# Nanobody mutations against a type III pantothenate kinase

A leucine at the very end of the target chain, surrounded by nanobody residues in the starting model, was the most distinctive feature of this site. The target was type III pantothenate kinase from Alphaproteobacteria. All structures were computed, and every effect reported here rests on a prediction model's rating of the interface, not on measurement.

Target sequence: MLLVIDGGNTNIVFGLRQGKDQFLNWRKSTDPAFTADDYASWLAFHLKSHDYTFADITGIMISTVVPETLPALRRFAGRYIDAPCYVLTADDLSHGVTIAIDKPEQAGADRIANAAAVSSIYACPSIVIDFGTATTFDYISGEGEYCGGVISPGVNLSIDALYQAAARLPLIDPAHWHKDLPIIGKTTIAAMNSGLFFGYISLFEGIVARIKDNANAPDATVVATGGLGAIFCDASPIINIYDPTLTLKGLAIIFERQQVTL

Starting nanobody: QVQLVESGGGLVQAEGSLRLSCLVSGDTKGYASIGWYRQAPGKQREFVARIEYNGNTDYADSVRGRFTISKDNSKKTLYLQMGSLQPEDTAVYYCRLSKYRSYWGQGTQVTVSS

The predicted pose of the binder on its target:
Amino acid sequence: MLLVIDGGNTNIVFGLRQGKDQFLNWRKSTDPAFTADDYASWLAFHLKSHDYTFADITGIMISTVVPETLPALRRFAGRYIDAPCYVLTADDLSHGVTIAIDKPEQAGADRIANAAAVSSIYACPSIVIDFGTATTFDYISGEGEYCGGVISPGVNLSIDALYQAAARLPLIDPAHWHKDLPIIGKTTIAAMNSGLFFGYISLFEGIVARIKDNANAPDATVVATGGLGAIFCDASPIINIYDPTLTLKGLAIIFERQQVTL
Amino acid sequence: QVQLVESGGGLVQAEGSLRLSCLVSGDTKGYASIGWYRQAPGKQREFVARIEYNGNTDYADSVRGRFTISKDNSKKTLYLQMGSLQPEDTAVYYCRLSKYRSYWGQGTQVTVSS
């Protein structure tokens, strides 16, 4: 089985591929102090709960946006798993994603993985919205090329910014957001929920419309990923597909590509 | 680092057949796909057929059932077997390998007379 590791700013996601479209996955908090033995102890517990061991892992793909976690993840892979281990970087010429931006070396590994996933699984041209720490929008051309994108503040950063703006504003919980919220709030909390929820919908709808117009791609498939993507997919028809494991699928595809030559 | 050289183009009568070849050299490790595109005079370049890294094939609707894409890894050669050719198939045919960037051949002319 293939193990894919998606190291984010907040969480590291460990995905064990069960089939082409399916993963067992586990999350831990991102902690640069976590050792190779800490990863091994933690993952061994979760594997054992499904009757697996490290011997069942036949390959490892690592991607992380937190460079400080990479040494321990590499040592974990090398000490405990007798299998090929690859680290995704933009400089690795074997990931199979055509990068069509001015400085290709600046493409983030998570964005390369997302591009690999949508170009292999879904229709192109496409726009990928990742509702993560930042909200990113990436344009993938009809030829499957990563053409660049947009970076906006994430939903939680926007919530936190409004909370910090005044001593008496409450912290908003997005778990209660739904499409039928009243647009005109009759309390401070209702006004904040409206501004954050519908304001954010207007933000990503407006950005998507501008990308479609600029790229002359009115029929581009809009694929969303990230934690709050389900809520926004229910609320906005511009999102065609919500895939919460998109990045894990992209990492698996890139790993497979590294096993082949023509 | 990757070079693609097409051959096999020429003049053929309608309903005829032609086989294009694309010889591949250089480092192909990690490629996503290899395939054929074509460009008719005054038109944009369009997709014809491709083979993905995992062996899956895909065809444009306009050629499905008439064209067959294949490869021979031992010869590092991609093929396009074109059957039931029509005048609208007239174009320059390009080989493309998709990797961290696109690699293109110089193209081979196919002309289908009525």

Numbering is sequential along each chain, without an antibody scheme. The terminal leucine, target L262, lay against binder V24, T28, Y31, I34, K71 and N73. The site also took in the preceding helix, a loop spanning target L93 to I99, and target E143. Each round mutated the parent, the best nanobody up to that point.

## Round 1: G30S/A32V/R96I

Binder G30 made backbone hydrogen bonds with target G96, R257 and V260. Binder A32 rested on target G96, and binder R96 formed a salt bridge with target E143. Predicted binding became far weaker, with no reliable pose. Added bulk may have crowded the close backbone approach, and isoleucine could not replace the charge.

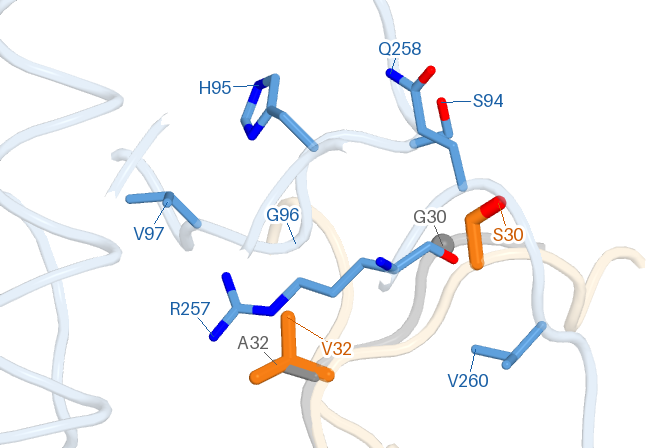
G30S and A32V laid onto the parent's pose near target G96, R257 and V260, with old side chains gray, new ones orange and target residues blue. Only one of the repeated predictions is pictured each time, with dashes for its possible hydrogen bonds; the text counts only contacts that most of the models share.

## Round 2: T28V/A32N/Y53W

Binder T28 touched target L262 and hydrogen-bonded to its backbone, while A32 met target G96. Binder Y53 lay across target I253, E256, R257 and V260, hydrogen-bonding to E256. The variant was predicted to bind much more weakly and could not be placed confidently. Losing the threonine and tyrosine hydroxyls offered one explanation, and crowding another.

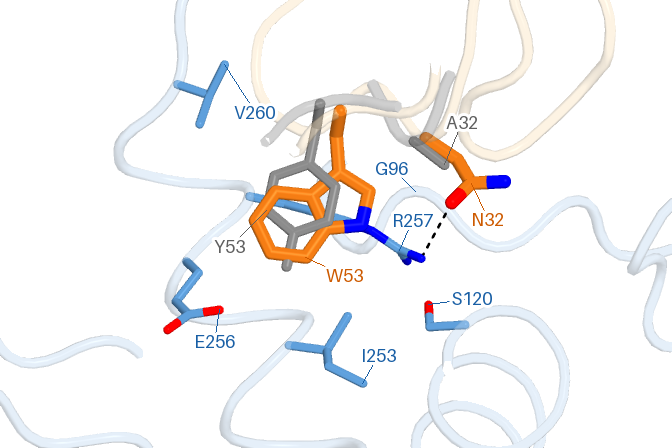
Y53W and A32N near target G96, I253, E256 and R257.

## Round 3: Y31N/Y53F/Y100L

Binder Y31 covered target T261 and L262, and Y53 bonded to target E256. Binder Y100 leaned on target L93 and paired backbones with I99. Modelled binding was far weaker, and the pose was uncertain. Phenylalanine lacked the hydroxyl for E256, but removing the other aromatic rings could have mattered as much.

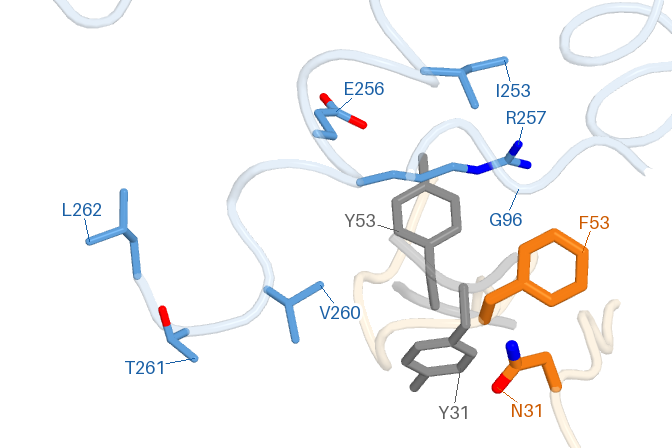
Y53F and Y31N beside target E256, R257, T261 and L262.

## Round 4: K29V/G30S/Y31H

In CDR1, K29 lay against target T261, G30 supplied its backbone bonds, and Y31 contacted target T261 and L262. Much weaker binding was predicted, with no dependable placement. G30S recurred from round 1, suggesting little room for a side chain, although its neighbors had changed too.

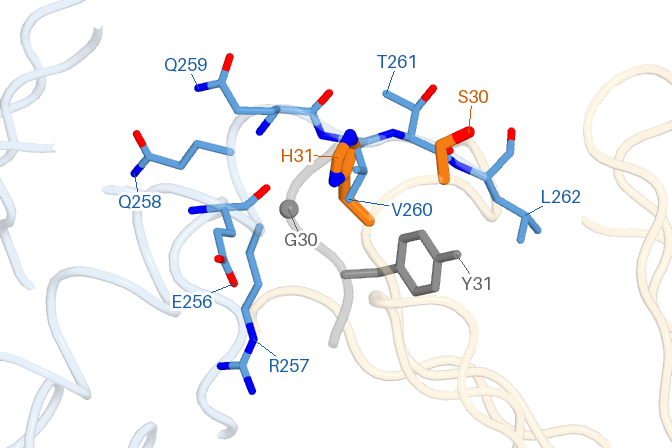
G30S and Y31H overlaid on the parent's pose near target R257, V260 and L262.

## Round 5: Y31M/Y53L/R101L

Binder Y31 sat on the target's tail and Y53 on the adjoining helix, whereas R101 only grazed target T98. Predicted binding came out far weaker, without a trustworthy pose. Methionine and leucine remained hydrophobic, but probably could not match the tyrosines' flat faces or polar tips.

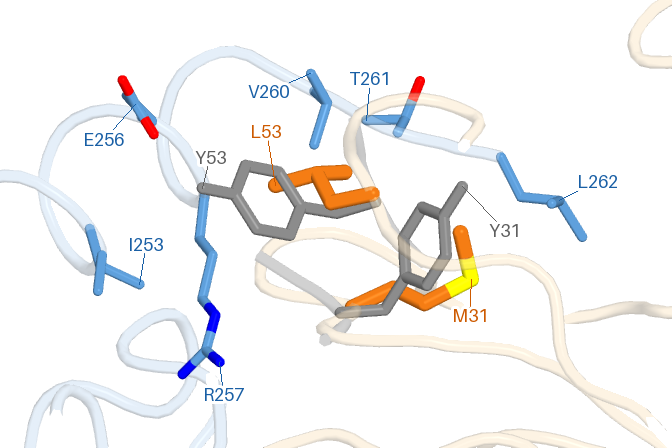
Y53L and Y31M superimposed on the parent's pose near target I253, E256 and L262.

## Round 6: K29R/Y100N/S102A

Binder K29 touched target T261, Y100 met target L93 and I99, and S102 brushed target T98 and E145. Predicted binding became far stronger, and this variant became the parent.

Binder N100 hydrogen-bonded to the backbone of target L93, H95 and G96 and to the H95 side chain. It also nestled against S94 and H95 and kept the I99 pairing. Binder R29 still touched target T261, bonded to the Q258 backbone, and reached S94 through its own backbone. A102 remained peripheral. Binder R96 added a salt bridge to target E145, while G30 lost its bond to target V260. Asparagine's compact amide, both donor and acceptor, seemed well suited to the loop's exposed backbone, though no mutation was isolated.

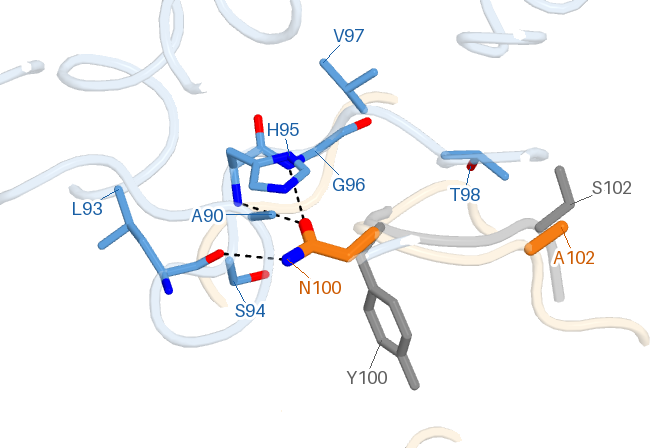
Y100N and S102A beside target L93, S94, H95, G96 and T98.

## Round 7: R29K/G30S/Y31I

Binder R29 contacted target S94, Q258 and T261. G30 bonded to target G96 and R257, and Y31 covered the tail. The model predicted far weaker binding and gave no convincing pose. Lysine had been compatible with the starting pose, so suspicion fell mainly on G30S and Y31I.

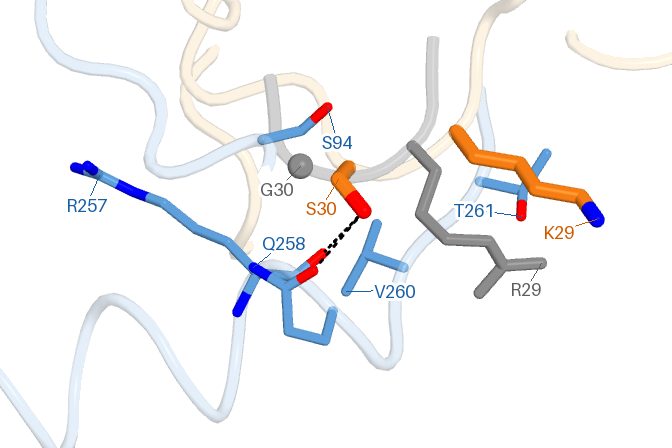
G30S and R29K near target S94, R257, Q258 and T261.

## Round 8: G30S/K99S/N100D

Binder G30 bonded to target G96 and R257, the K99 backbone to target T98, and N100 to the loop around target H95. Computed binding was much weaker, leaving the pose unresolved. Besides the possible crowding from G30S, aspartate could not donate side-chain hydrogen bonds to backbone carbonyls.

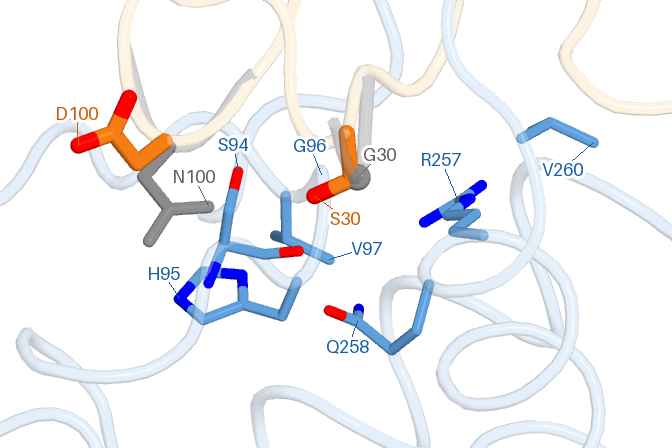
N100D and G30S laid onto the parent's pose near target H95, G96 and R257.

## Round 9: G30P/R101Q/A102Y

Binder G30 paired backbones with target G96 and R257, while R101 and A102 scarcely reached target T98. Predicted binding proved far weaker, and no pose was credible. Proline, which lacks a backbone NH and restricts the chain, was the likeliest cause.

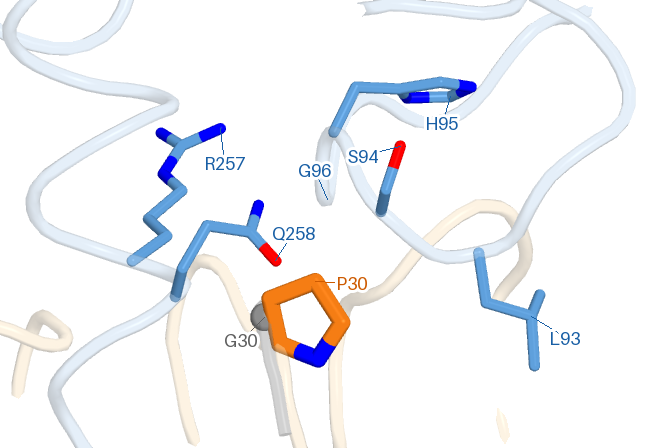
G30P near target H95, G96 and R257.

## Round 10: Y53K/S98T/R101K

Binder Y53 spanned the target helix. Binder S98 lightly touched target G96 and T98, and R101 skimmed the latter. Binding was expected to be much weaker, with the placement uncertain. Lysine might have paired with target E256, but it gave up the ring and brought positive charge near R257, plausibly a poor trade.

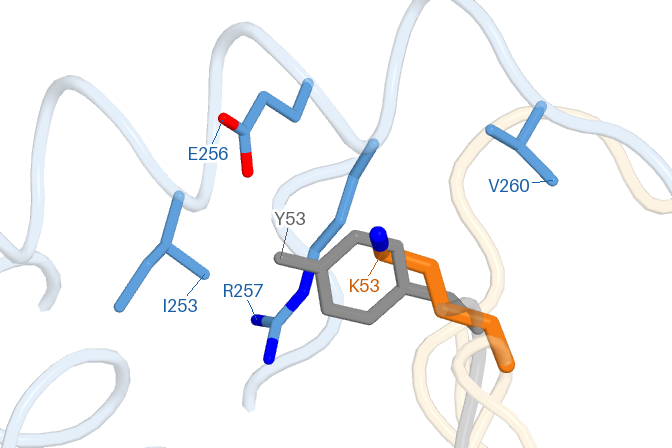
Y53K facing target I253, E256, R257 and V260.

## Round 11: G30F/A32I/S98D

Binder G30 and A32 both sat against target G96, and S98 lay at the edge of that loop. Far weaker binding was again predicted, with no settled pose. Large side chains probably did not fit where glycine and alanine had let the chains approach closely.

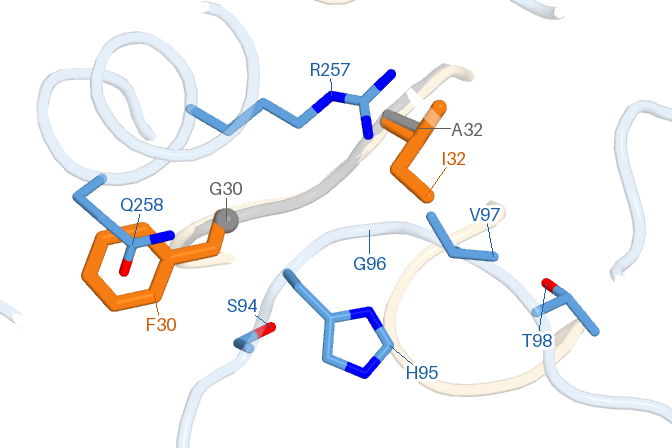
G30F and A32I overlaid on the parent's pose near target G96, V97 and R257.

## Round 12: D58N/N100D/R101G

Binder D58 had no lasting target contact, N100 held its hydrogen-bond network around target H95, and R101 grazed target T98. Predicted binding was weaker. D100 only brushed target S94, V97 and T98, while N58 and G101 contributed little contact. The binder K99 backbone shifted from target T98 to G96 and V97, and R29 lost its bond to target S94. Removing the amide donor probably loosened CDR3 from the loop.

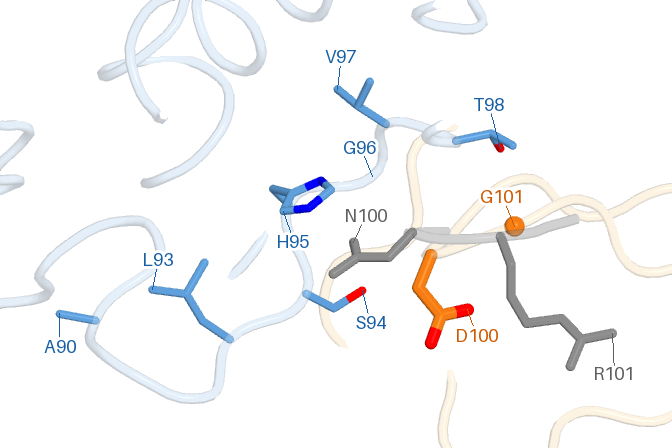
N100D and R101G beside target S94, H95, V97 and T98.

## Round 13: R29K/D58S/K99S

Binder R29 met target S94, Q258 and T261, D58 had no steady partner, and K99 held target T98 through its backbone. The prediction was for stronger binding, making this the new parent.

Binder S99 kept the bonds to target T98 and added one to S94. The restored K29 retained the backbone bond to target S94 and contact with Q258 and T261, but lost the Q258 hydrogen bond. S58 made no consistent contact. Serine's short hydroxyl may have explained the gain. Since R29K and K99S were both accommodated here, the losses in rounds 7 and 8 more likely arose from the accompanying mutations.

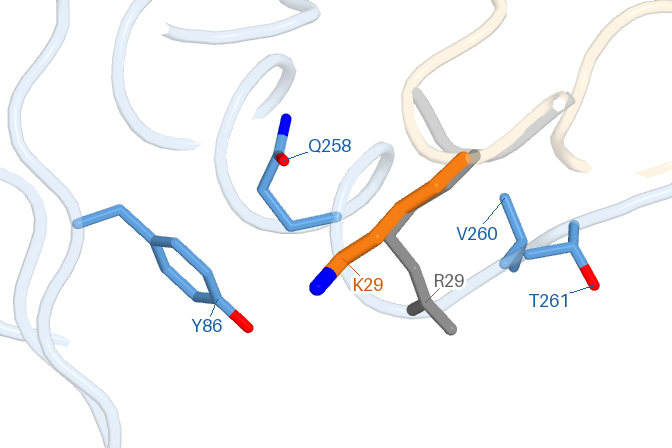
R29K near target Q258, V260 and T261.

## Round 14: Y31F/R96G/R101G

Binder Y31 lay on target T261 and L262, R96 bridged to target E143 and E145, and R101 was marginal. Predicted binding turned far weaker, with no reliable pose. Y31F kept the ring and R101G had been compatible with a pose in round 12, so the lost salt bridges were the leading suspect.

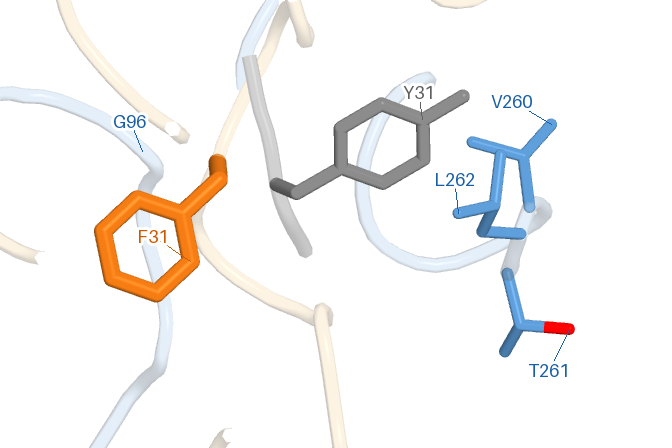
Y31F superimposed on the parent's pose near target T261 and L262.

## Round 15: K29S/N100D/A102P

Binder K29 contacted target S94, Q258 and T261, N100 gripped the loop, and A102 skimmed target T98. The variant's modelled binding was much weaker. P102 settled against target T98, but S29 and D100 kept only glancing contacts. Losing lysine's reach probably compounded the loss of the asparagine network.

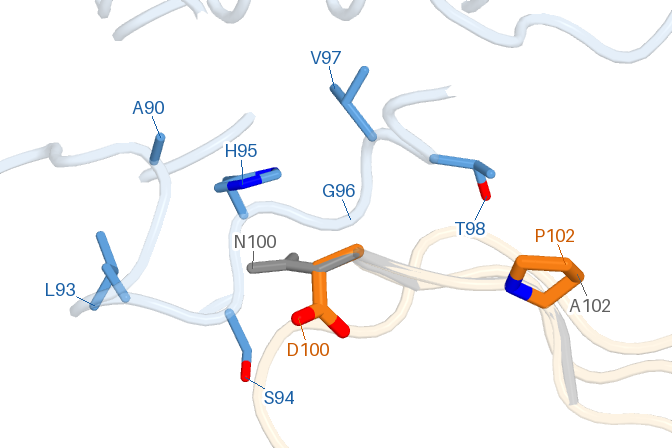
N100D and A102P beside target H95, G96, V97 and T98.

## The best design

The round 13 design was best overall, with a confidently modelled interface and far stronger predicted binding than the start. It carried D58S/K99S/Y100N/S102A, with position 29 back at lysine.

Final nanobody: QVQLVESGGGLVQAEGSLRLSCLVSGDTKGYASIGWYRQAPGKQREFVARIEYNGNTSYADSVRGRFTISKDNSKKTLYLQMGSLQPEDTAVYYCRLSSNRAYWGQGTQVTVSS

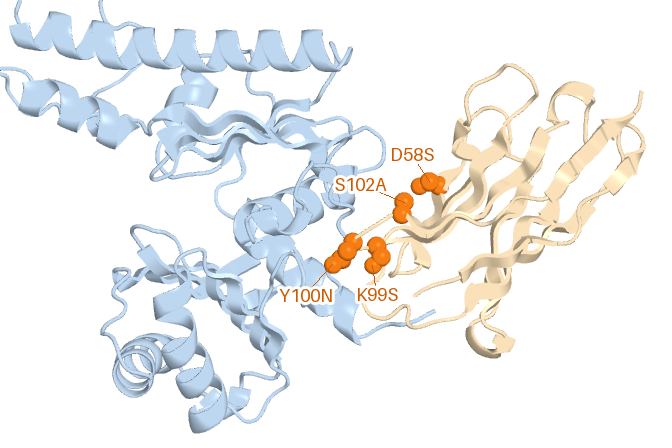
The final complex, with the target pale blue, the binder pale orange and side chains that differ from the start as orange spheres.

## What the target wants

Mutations always came in groups, so individual preferences remain inferences. Along the target loop from L93 to I99, the predictions favored compact, neutral hydrogen bonders: binder N100 for the exposed backbone and S99 for target S94. They also favored minimal bulk at binder G30 and A32, and a long side chain, lysine or arginine, at 29.

Elsewhere, they favored keeping binder Y53 on the helix, T28 and Y31 around target L262, and R96 against target E143 and E145. The framework contacts, including binder Y37 with target E143, went untested. Every variant that replaced binder G30, Y31, A32, Y53 or R96, or put aspartate at 100, had weaker predicted binding, making these the changes to avoid.